Reading a nanobody interface on a Legionella CheW-like domain, one mutant at a time

The surface this binder covers is a patch of strands and the loops beside them. Its middle is greasy, with valines, a leucine, an isoleucine, a phenylalanine and a proline. A cluster of arginines gives one side positive charge, while two glutamates add negative charge elsewhere. The target is a CheW-like domain-containing protein from Legionella, and the binder is a nanobody. No binding was measured for anything described here: the structures and the outcomes alike are computed predictions.

Target sequence: MQFEKNIEYSQLRLSKIVEEKQAFIRFVMCGSYYALDFQHVNEVVEIPVITPYPETIPGHLGVVNLSGQILPVLDFTGEYIKINRISSLQNSGLLLVVNFTKDNPFGLIIKHPRRVEAAKKLLTSSTINIDGLPVRILRQCDFDSKENES
Starting nanobody: DVQLVESGGGSVQAGGSLRLSCAASGKTSRIFAMGWFRQAPGKEREGVAAGLTGLGFTYYADSVKGRFTVSLDNAENTVYLQMNSLKPEDTALYYCAAAEELGYDMLPPEDFAYWGQGTQVTVSS

The two are predicted to dock like this:
């Protein structure tokens, strides 16, 4: 009785130690793996026509219209603008719509999206190993400018 | 691995409705997309509709938009296909499918790693 209660108690404590996990969307941008908390993903869609800005804006590819909603498409890696083929990006992947704050959604051009989970305790680092691959975890601060963007 | 079990197929007159369901079991936590494909006799398998697990988004082939509705029950890992205003052209073997990862398109069959046995839908004129 007492020994069995101690074993059951230990098993209950072990089950409480089961790592808390968080769901992410993992994807590829320009050959590197990234992930975003799934709760900040609005949708993944085919890339609409991207309308470039009249003048080049650093970190931006242009805007898209998603069912009447206009949102910017960002060039997080800085590599898409170097390709000099913004009009051809529509066939190069999917559009990930991200909304860290409900008022300011934006798009990223991605490939190979999938659902992954990672233990929350590992998320103190900006790059973690997921399924044997180095994956950079993107957070709102990675997209926020310092107090002024120039 | 993942197992998919379809149900709901049958025969119906043109203009009628059917509701298909597909339950996923096994290692379902890695499923990113679930969807429906169909294959008519003598034709290639084509994508019908898909949904992304954990997101409120669904995607439809142009031929079924406005007539078919996909819904996902993420808690039960079940996808449904409500088919309204059925036409004889909708006659096909309907497959449920699941993908762990998409490439660069929403409904290419090559991205879907798991397939059900199929359920027959027959629409008579």
């Amino acid at each position: 009785m007492q020994f069995e209660k101690n074993i059951e108690y230990s098993q209950l404590r072990l089950s409480k130690i089961v790592e808390e996990k968080q769901a992410f969307i993992r994807f590829v941008m320009c050959g590197s793996y990234y992930a975003l908390d799934f709760q900040h993903v609005n949708e993944v869609v085919e890339i609409p026509v991207i309308t470039p800005y009249p003048e080049t804006i650093p970190g931006h590819l242009g805007v898209v219209n998603l069912s009447g909603q206009i949102l910017p498409v960002l060039d997080f890696t800085g590599e898409y603008i170097k390709i000099n083929r913004i009009s051809s990006l529509q066939n190069s992947g999917l559009l990930l719509v991200v909304n860290f704050t409900k008022d300011n959604p934006f798009g990223l051009i991605i490939k190979h999206p999938r659902r992954v989970e990672a233990a929350k305790k590992l998320l103190t680092s900006s790059t973690i190993n997921i399924d044997g691959l180095p994956v950079r975890i993107l957070r709102q601060c990675d997209f926020d400018s310092k107090e002024n963007e120039s | 691995d993942v197992q998919l079990v379809e149900s709901g197929g049958g025969s119906v007159q043109a203009g009628g409705s059917l509701r298909l369901s597909c339950a996923a079991s096994g290692k379902t936590s890695r499923i990113f997309a679930m969807g429906w494909f169909r294959q008519a006799p003598g034709k290639e398998r084509e994508g019908v509709a898909a949904g992304l697990t954990g997101l409120g988004f669904t995607y439809y082939a142009d031929s079924v938009k406005g007539r078919f509705t996909v819904s996902l029950d993420n808690a039960e890992n079940t996808v449904y296909l409500q088919m309204n205003s059925l036409k004889p052209e909708d006659t096909a073997l309907y497959y449920c499918a699941a993908a762990e990862e998409l490439g660069y398109d929403m409904l290419p069959p090559e991205d879907f790693a798991y397939w059900g046995q199929g359920t027959q839908v027959t629409v008579s004129s």

Residues are numbered sequentially along each chain shown. In the starting model, the binder's CDR3 lies along the arginine side. Its Glu101 forms salt bridges with the target's Arg26 and Arg114, Glu100 forms another with Arg114, and Leu102 packs on the target's Pro113. From CDR1, Phe32 packs nearby. CDR2 covers the greasy middle: Leu52 sits on the target's Val44, Leu55 on Phe38 and Val41, and Phe57 on Glu43 and Val45. Each mutant below is compared with the parent, meaning the best-ranked design up to that point.

1. The first mutant carried two substitutions, Phe32 to Trp in CDR1 and Leu102 to Val in CDR3. It ranked far worse, so the parent stayed. In the parent, Phe32 packed on the target's Ile25, Pro113, Arg114 and Arg115, while Leu102 packed on Pro113 and paired with it backbone to backbone. The mutant's model settled on no reliable placement, so there are no new contacts to compare. Trp is larger than Phe and Val is shorter than Leu, so a poorer fit is a reasonable inference, but the pair can't be separated.

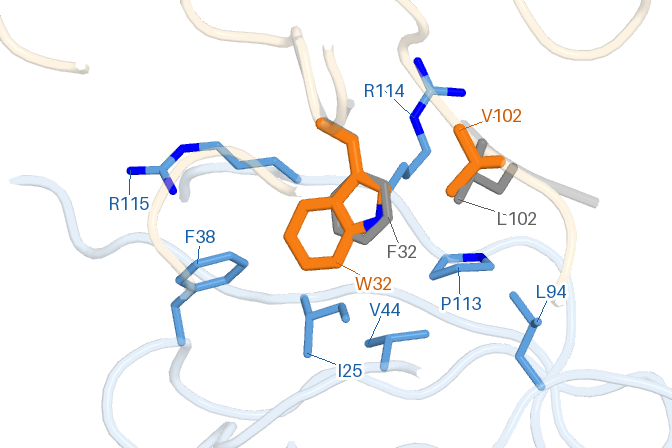
Phe32 to Trp and Leu102 to Val laid onto the parent's pose, with the old side chains gray, the new ones orange and target residues including Ile25, Pro113 and Arg114 blue. Dashes in these pictures mark polar contacts in a single prediction; some don't hold up in repeat predictions, and the text doesn't count them.

2. Next came Thr53 to Glu in CDR2 with Glu101 to Leu in CDR3. Predicted affinity decreased sharply, and the parent was kept. Thr53 had only grazed the target's Phe38 and Arg115. Glu101 was far busier, with salt bridges to Arg26 and Arg114, a hydrogen bond to His112, and packing on His112 and Arg114. No dependable pose came back for the mutant. Leu can't answer the charge of two arginines, which probably hurt, though the share due to Glu53 is unknown.

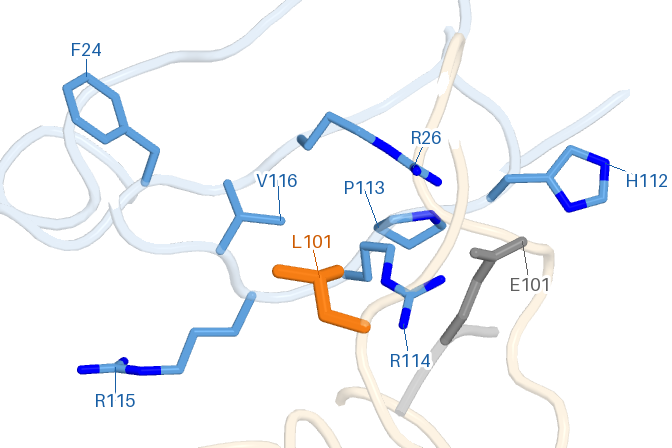
Glu101 to Leu laid onto the parent's pose, near the target's Arg26, His112 and Arg114.

3. This mutant combined Phe32 to Pro and Phe57 to Glu. It underperformed the parent in silico by a wide margin and was dropped. Phe32 had its packing around the target's Ile25 and Pro113, and Phe57 lay against Glu43 and Val45. Again the model gave no trustworthy arrangement. Pro lacks the aromatic ring, and Glu brings negative charge next to the target's own Glu43, so either change could plausibly do harm.

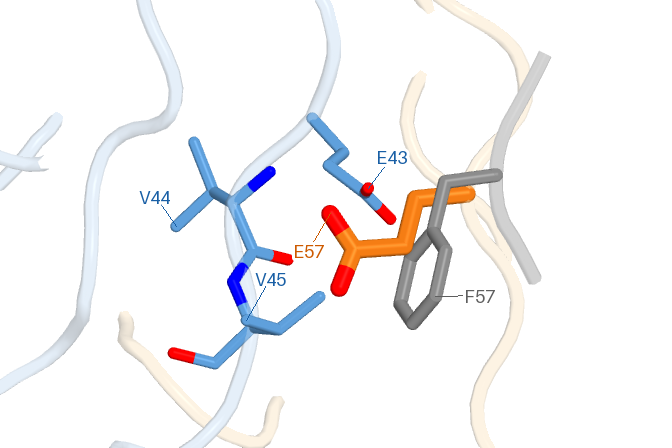
Phe57 to Glu laid onto the parent's pose, beside the target's Glu43, Val44 and Val45.

4. Tyr104 to Ile, in CDR3, was tested alone. The mutant ranked better and became the new parent. Tyr104 had made only marginal contact with the target's Gly93 and Leu94, whereas Ile104 packed on Ser92, Gly93 and Lys111. A likely reason is that the smaller, purely aliphatic side chain settles more closely against this loop than the bulky ring did.

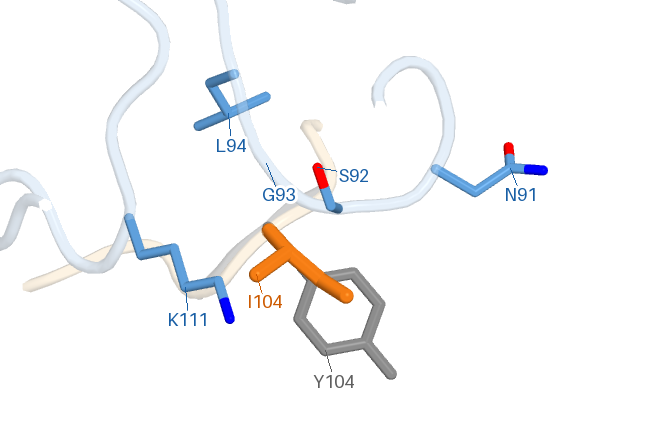
Tyr104 to Ile, with the target's Ser92, Gly93 and Lys111 among the residues drawn.

5. Two CDR2 substitutions followed, Leu52 to Glu and Phe57 to Asn. The result ranked far lower than the parent, which remained in place. Leu52 had packed on the target's Val44 and Phe57 on Glu43 and Val45; the mutant's pose could not be trusted. Both changes put polar groups where greasy ones had faced valines, which probably cost packing. How much each contributed is not resolved.

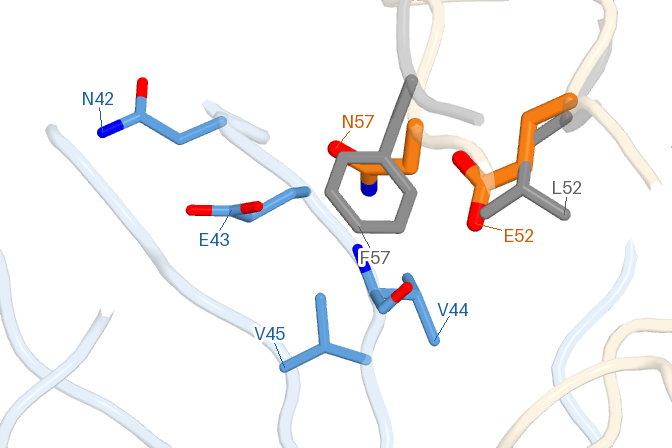
Leu52 to Glu and Phe57 to Asn laid onto the parent's pose, near the target's Val44 and Val45.

6. Phe57 to Tyr in CDR2 was paired with Asp105 to Ser in CDR3. Predicted affinity increased, and this mutant took over as the parent. Phe57 had packed on the target's Glu43 and Val45. Tyr57 packed on Asn42 and Glu43, and its side chain hydrogen-bonded to the backbone of Asn42. Meanwhile Asp105, a negative charge close to the target's Glu46, gave way to a neutral Ser that only brushed Glu46 and Leu94. The added hydrogen bond and the relieved repulsion are both plausible helpers, and the credit can't be divided.

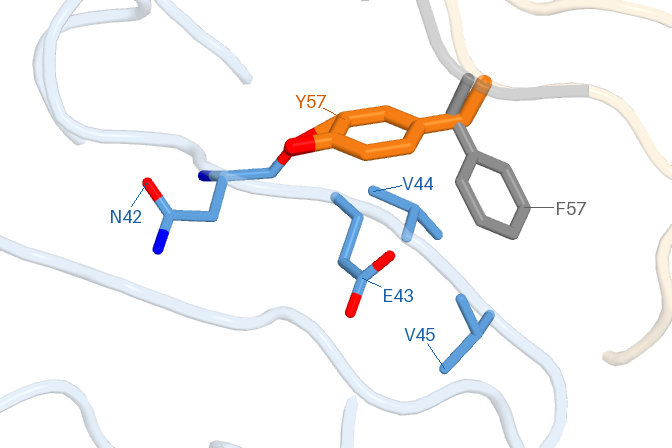
Phe57 to Tyr, with the target's Asn42, Glu43, Val44 and Val45.

7. Arg30 to Ser in CDR1 and Thr53 to Arg in CDR2 were tried together. The mutant ranked about level with the parent, so nothing was carried forward. Arg30 had no steady contact with the target in this parent, and neither did Ser30. At position 53, both Thr and Arg barely reached the target's Phe38. Elsewhere, Glu101 lost its hydrogen bond to His112 without a clear change in rank. The flat result fits two positions with little grip on the target.

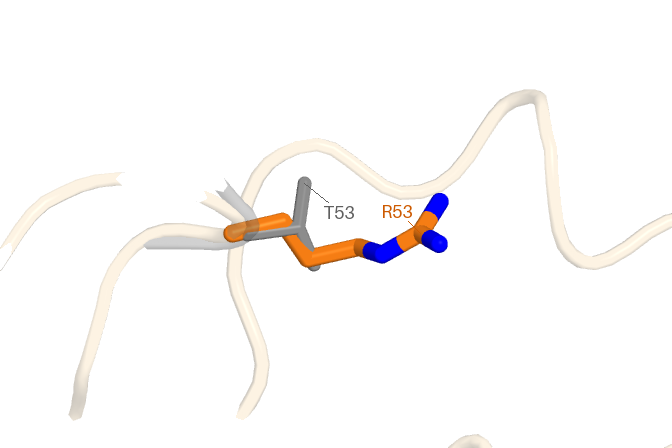
Thr53 to Arg, with no target residue close enough to be drawn.

8. Glu101 to Gln was a single substitution. It ranked worse, and the parent held. Gln101 still packed on the target's His112 and Arg114 and hydrogen-bonded to Arg26 and Arg114, but the salt bridges were gone, as was the hydrogen bond to His112. Since Gln is close to Glu in size, the missing negative charge is the most likely reason for the drop.

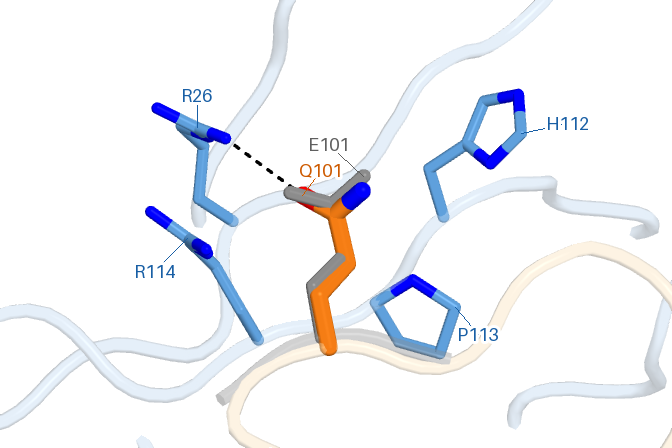
Glu101 to Gln, with the target's Arg26, His112, Pro113 and Arg114.

9. Here Tyr57 went to Phe and Ile104 to Tyr. The mutant underperformed in silico, and the parent was retained. Phe57 packed on the target's Glu43, Val44 and Val45 but lost the hydrogen bond to the backbone of Asn42. Tyr104 kept Ser92 and Lys111 but not Gly93. There were gains too: Phe32 now packed on the target's Phe38, and the backbone of Met106 hydrogen-bonded to Glu46. They did not rescue the rank. The lost hydrogen bond may matter, but the two substitutions can't be told apart.

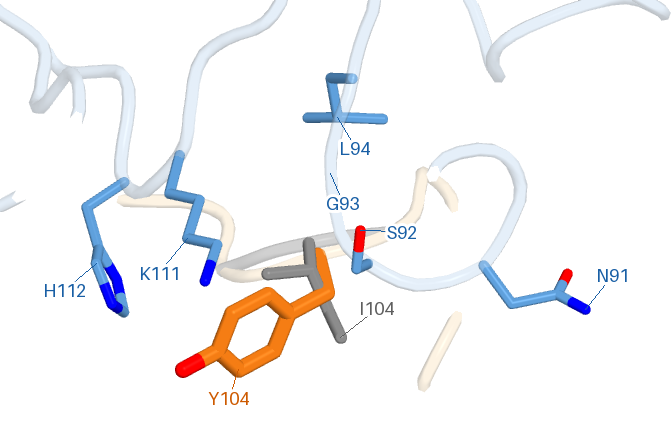
Ile104 to Tyr, with the target's Ser92, Gly93 and Lys111 among the residues drawn.

10. Leu102 to Gln was tested by itself. It ranked far worse than the parent and was discarded. Leu102 had packed on the target's Pro113 and formed a backbone-to-backbone hydrogen bond with it; the mutant yielded no reliable pose. Because the substitution stood alone, the loss belongs to it. Gln is polar, so it probably makes a poor replacement for a greasy side chain against a proline.

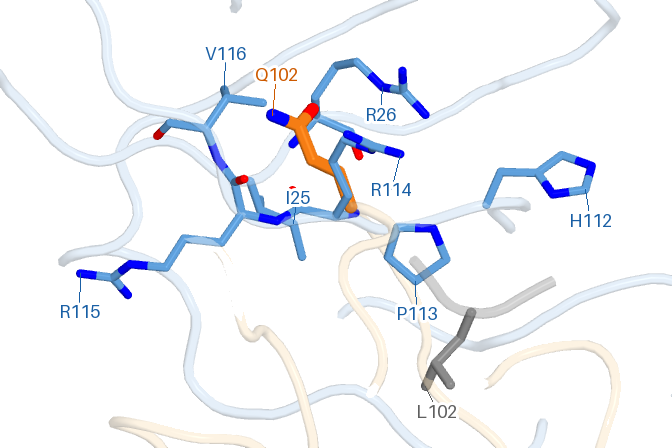
Leu102 to Gln laid onto the parent's pose, near the target's Pro113 and Arg114.

11. Three substitutions arrived together: Thr53 to Arg and Gly54 to Leu in CDR2, and Met106 to Phe in CDR3. The mutant outperformed the parent in silico and replaced it. Leu54 packed on the target's Phe38 and Arg115, where Gly54 had scarcely touched Phe38. Phe106 kept Val45, Glu46 and Leu94 but gave up Val44, which Leu55 now covered. Tyr59 gained a hydrogen bond to Glu46. Arg53 ended up near the target's Arg115, a like-charge pairing that looks unhelpful. The new greasy contact from Leu54 is a plausible contributor, but no mutant isolates it.

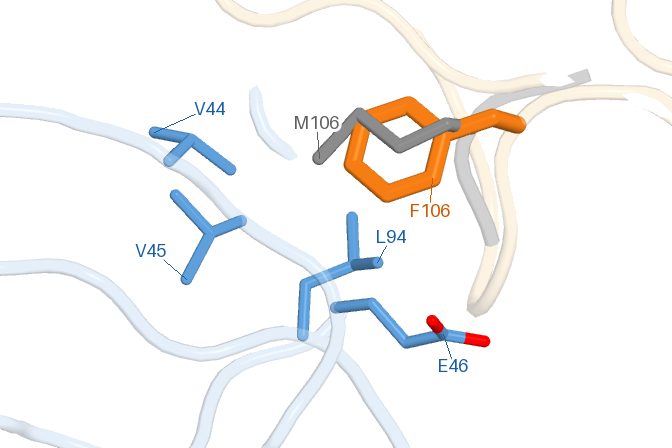
Met106 to Phe, with the target's Val44, Val45, Glu46 and Leu94.

12. Ser105 to Asn changed one CDR3 residue. Predicted affinity was essentially unchanged, and the parent was kept. Both Ser105 and Asn105 merely skimmed the target's Leu94. Swapping one small, neutral polar side chain for another at the edge of the contact would be expected to matter little.

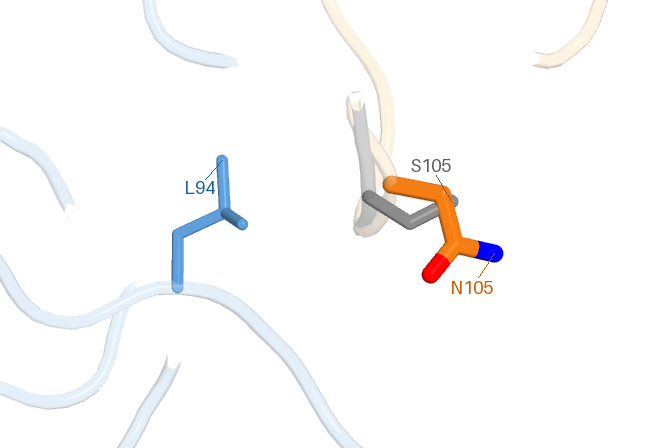
Ser105 to Asn, with the target's Leu94.

13. This mutant combined Tyr57 to Phe, Leu102 to Trp and Ile104 to Gln. It ranked far lower, leaving the parent unchanged. In this parent, Tyr57 packed on the target's Val45 and its side chain hydrogen-bonded to the backbone of Glu46. Leu102 held Pro113, and Ile104 packed on Ser92, Gly93 and Lys111. No confident placement emerged for the mutant. Trp is much bulkier than Leu and may not fit against Pro113, but three simultaneous changes prevent a firm assignment.

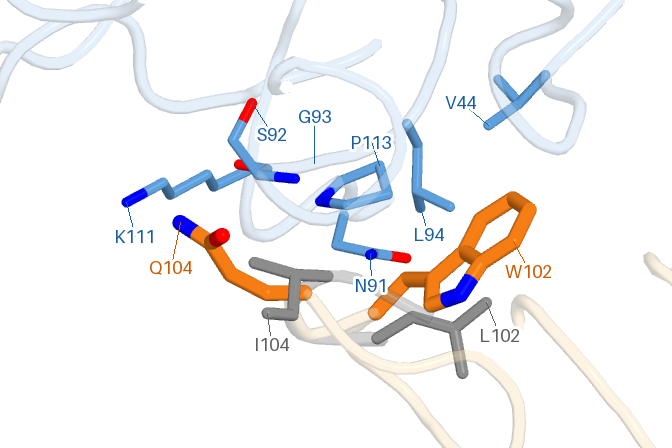
Leu102 to Trp and Ile104 to Gln laid onto the parent's pose, near the target's Ser92, Lys111 and Pro113.

14. Glu101 to Trp, Leu102 to Met and Phe106 to Ile all fell within CDR3. Predicted affinity decreased heavily, and the parent survived. Glu101 had its salt bridges to the target's Arg26 and Arg114, Leu102 its contact with Pro113, and Phe106 its packing on Val45, Glu46 and Leu94. The mutant's model was too uncertain to read. Losing the charge at position 101 is a likely part of the damage; the roles of Met102 and Ile106 stay open.

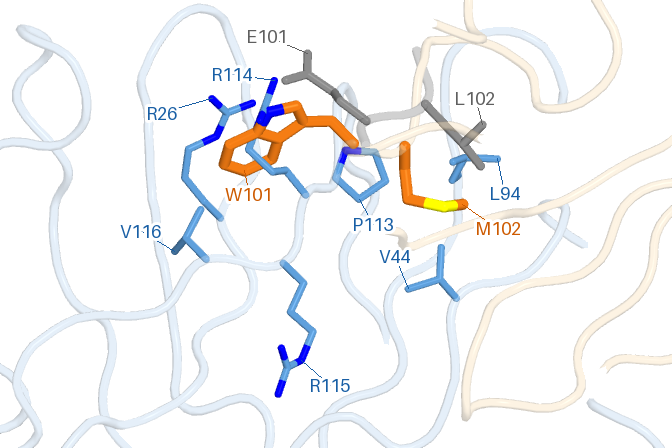
Glu101 to Trp and Leu102 to Met laid onto the parent's pose, near the target's Arg26, Pro113 and Arg114.

15. Glu101 to Thr was made alone. The mutant ranked far worse, and the parent stood. Glu101 had bridged the target's Arg26 and Arg114 and hydrogen-bonded to His112, while the Thr version produced no dependable pose. Thr is both shorter and uncharged, so it probably can't serve the two arginines as Glu does.

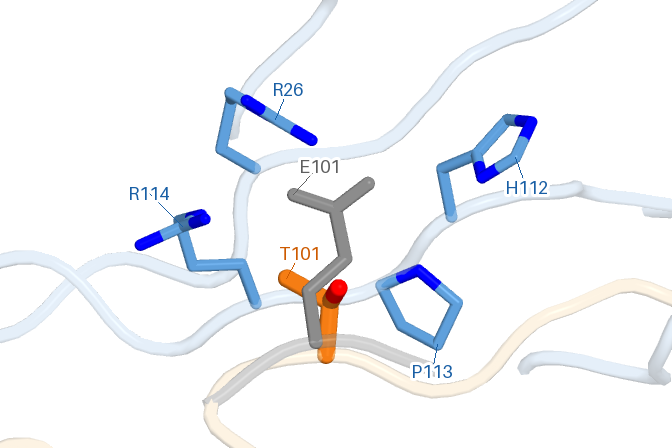
Glu101 to Thr laid onto the parent's pose, near the target's Arg26, His112 and Arg114.

The best design overall was therefore the mutant from paragraph 11, which also carried the changes from paragraphs 4 and 6. It ranked far better than the starting nanobody, with a confident predicted interface.

Final design: DVQLVESGGGSVQAGGSLRLSCAASGKTSRIFAMGWFRQAPGKEREGVAAGLRLLGYTYYADSVKGRFTVSLDNAENTVYLQMNSLKPEDTALYYCAAAEELGISFLPPEDFAYWGQGTQVTVSS

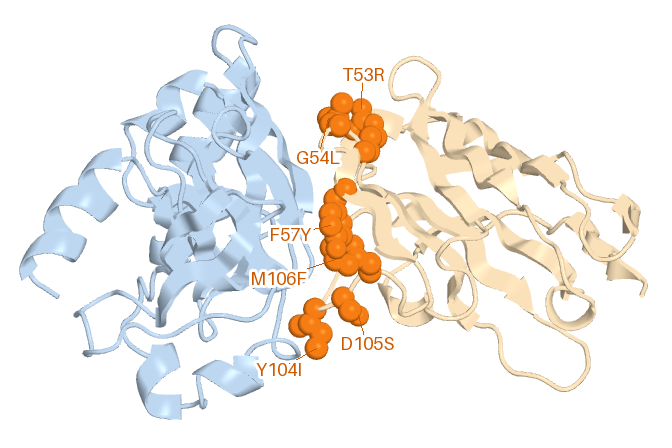
The whole final complex, with the target pale blue, the binder pale orange and the side chains that differ from the start shown as orange spheres.

What does this target want from a binder? The predictions favor a negative charge at binder position 101, facing the target's Arg26 and Arg114. Gln and Thr each ranked lower there on their own, and Leu and Trp did so in combinations. They also favor Leu at 102 against Pro113: Gln failed alone, while Val, Trp and Met failed only in company. Phe at 32 looks worth keeping, though Trp and Pro were never tested singly.

Over the greasy middle, keep Leu at 52 and an aromatic at 57, with Tyr the better-supported choice; acidic or amide side chains there appeared only in mutants that ranked far worse. Ile at 104 suits the loop around Ser92 and Gly93. Leu54 and Phe106 belong to the best design, but their separate value is unproven. Position 105 seems tolerant of small neutral residues, and a negative charge there, close to the target's Glu46, is best avoided. Arg53 is tolerated rather than shown to help.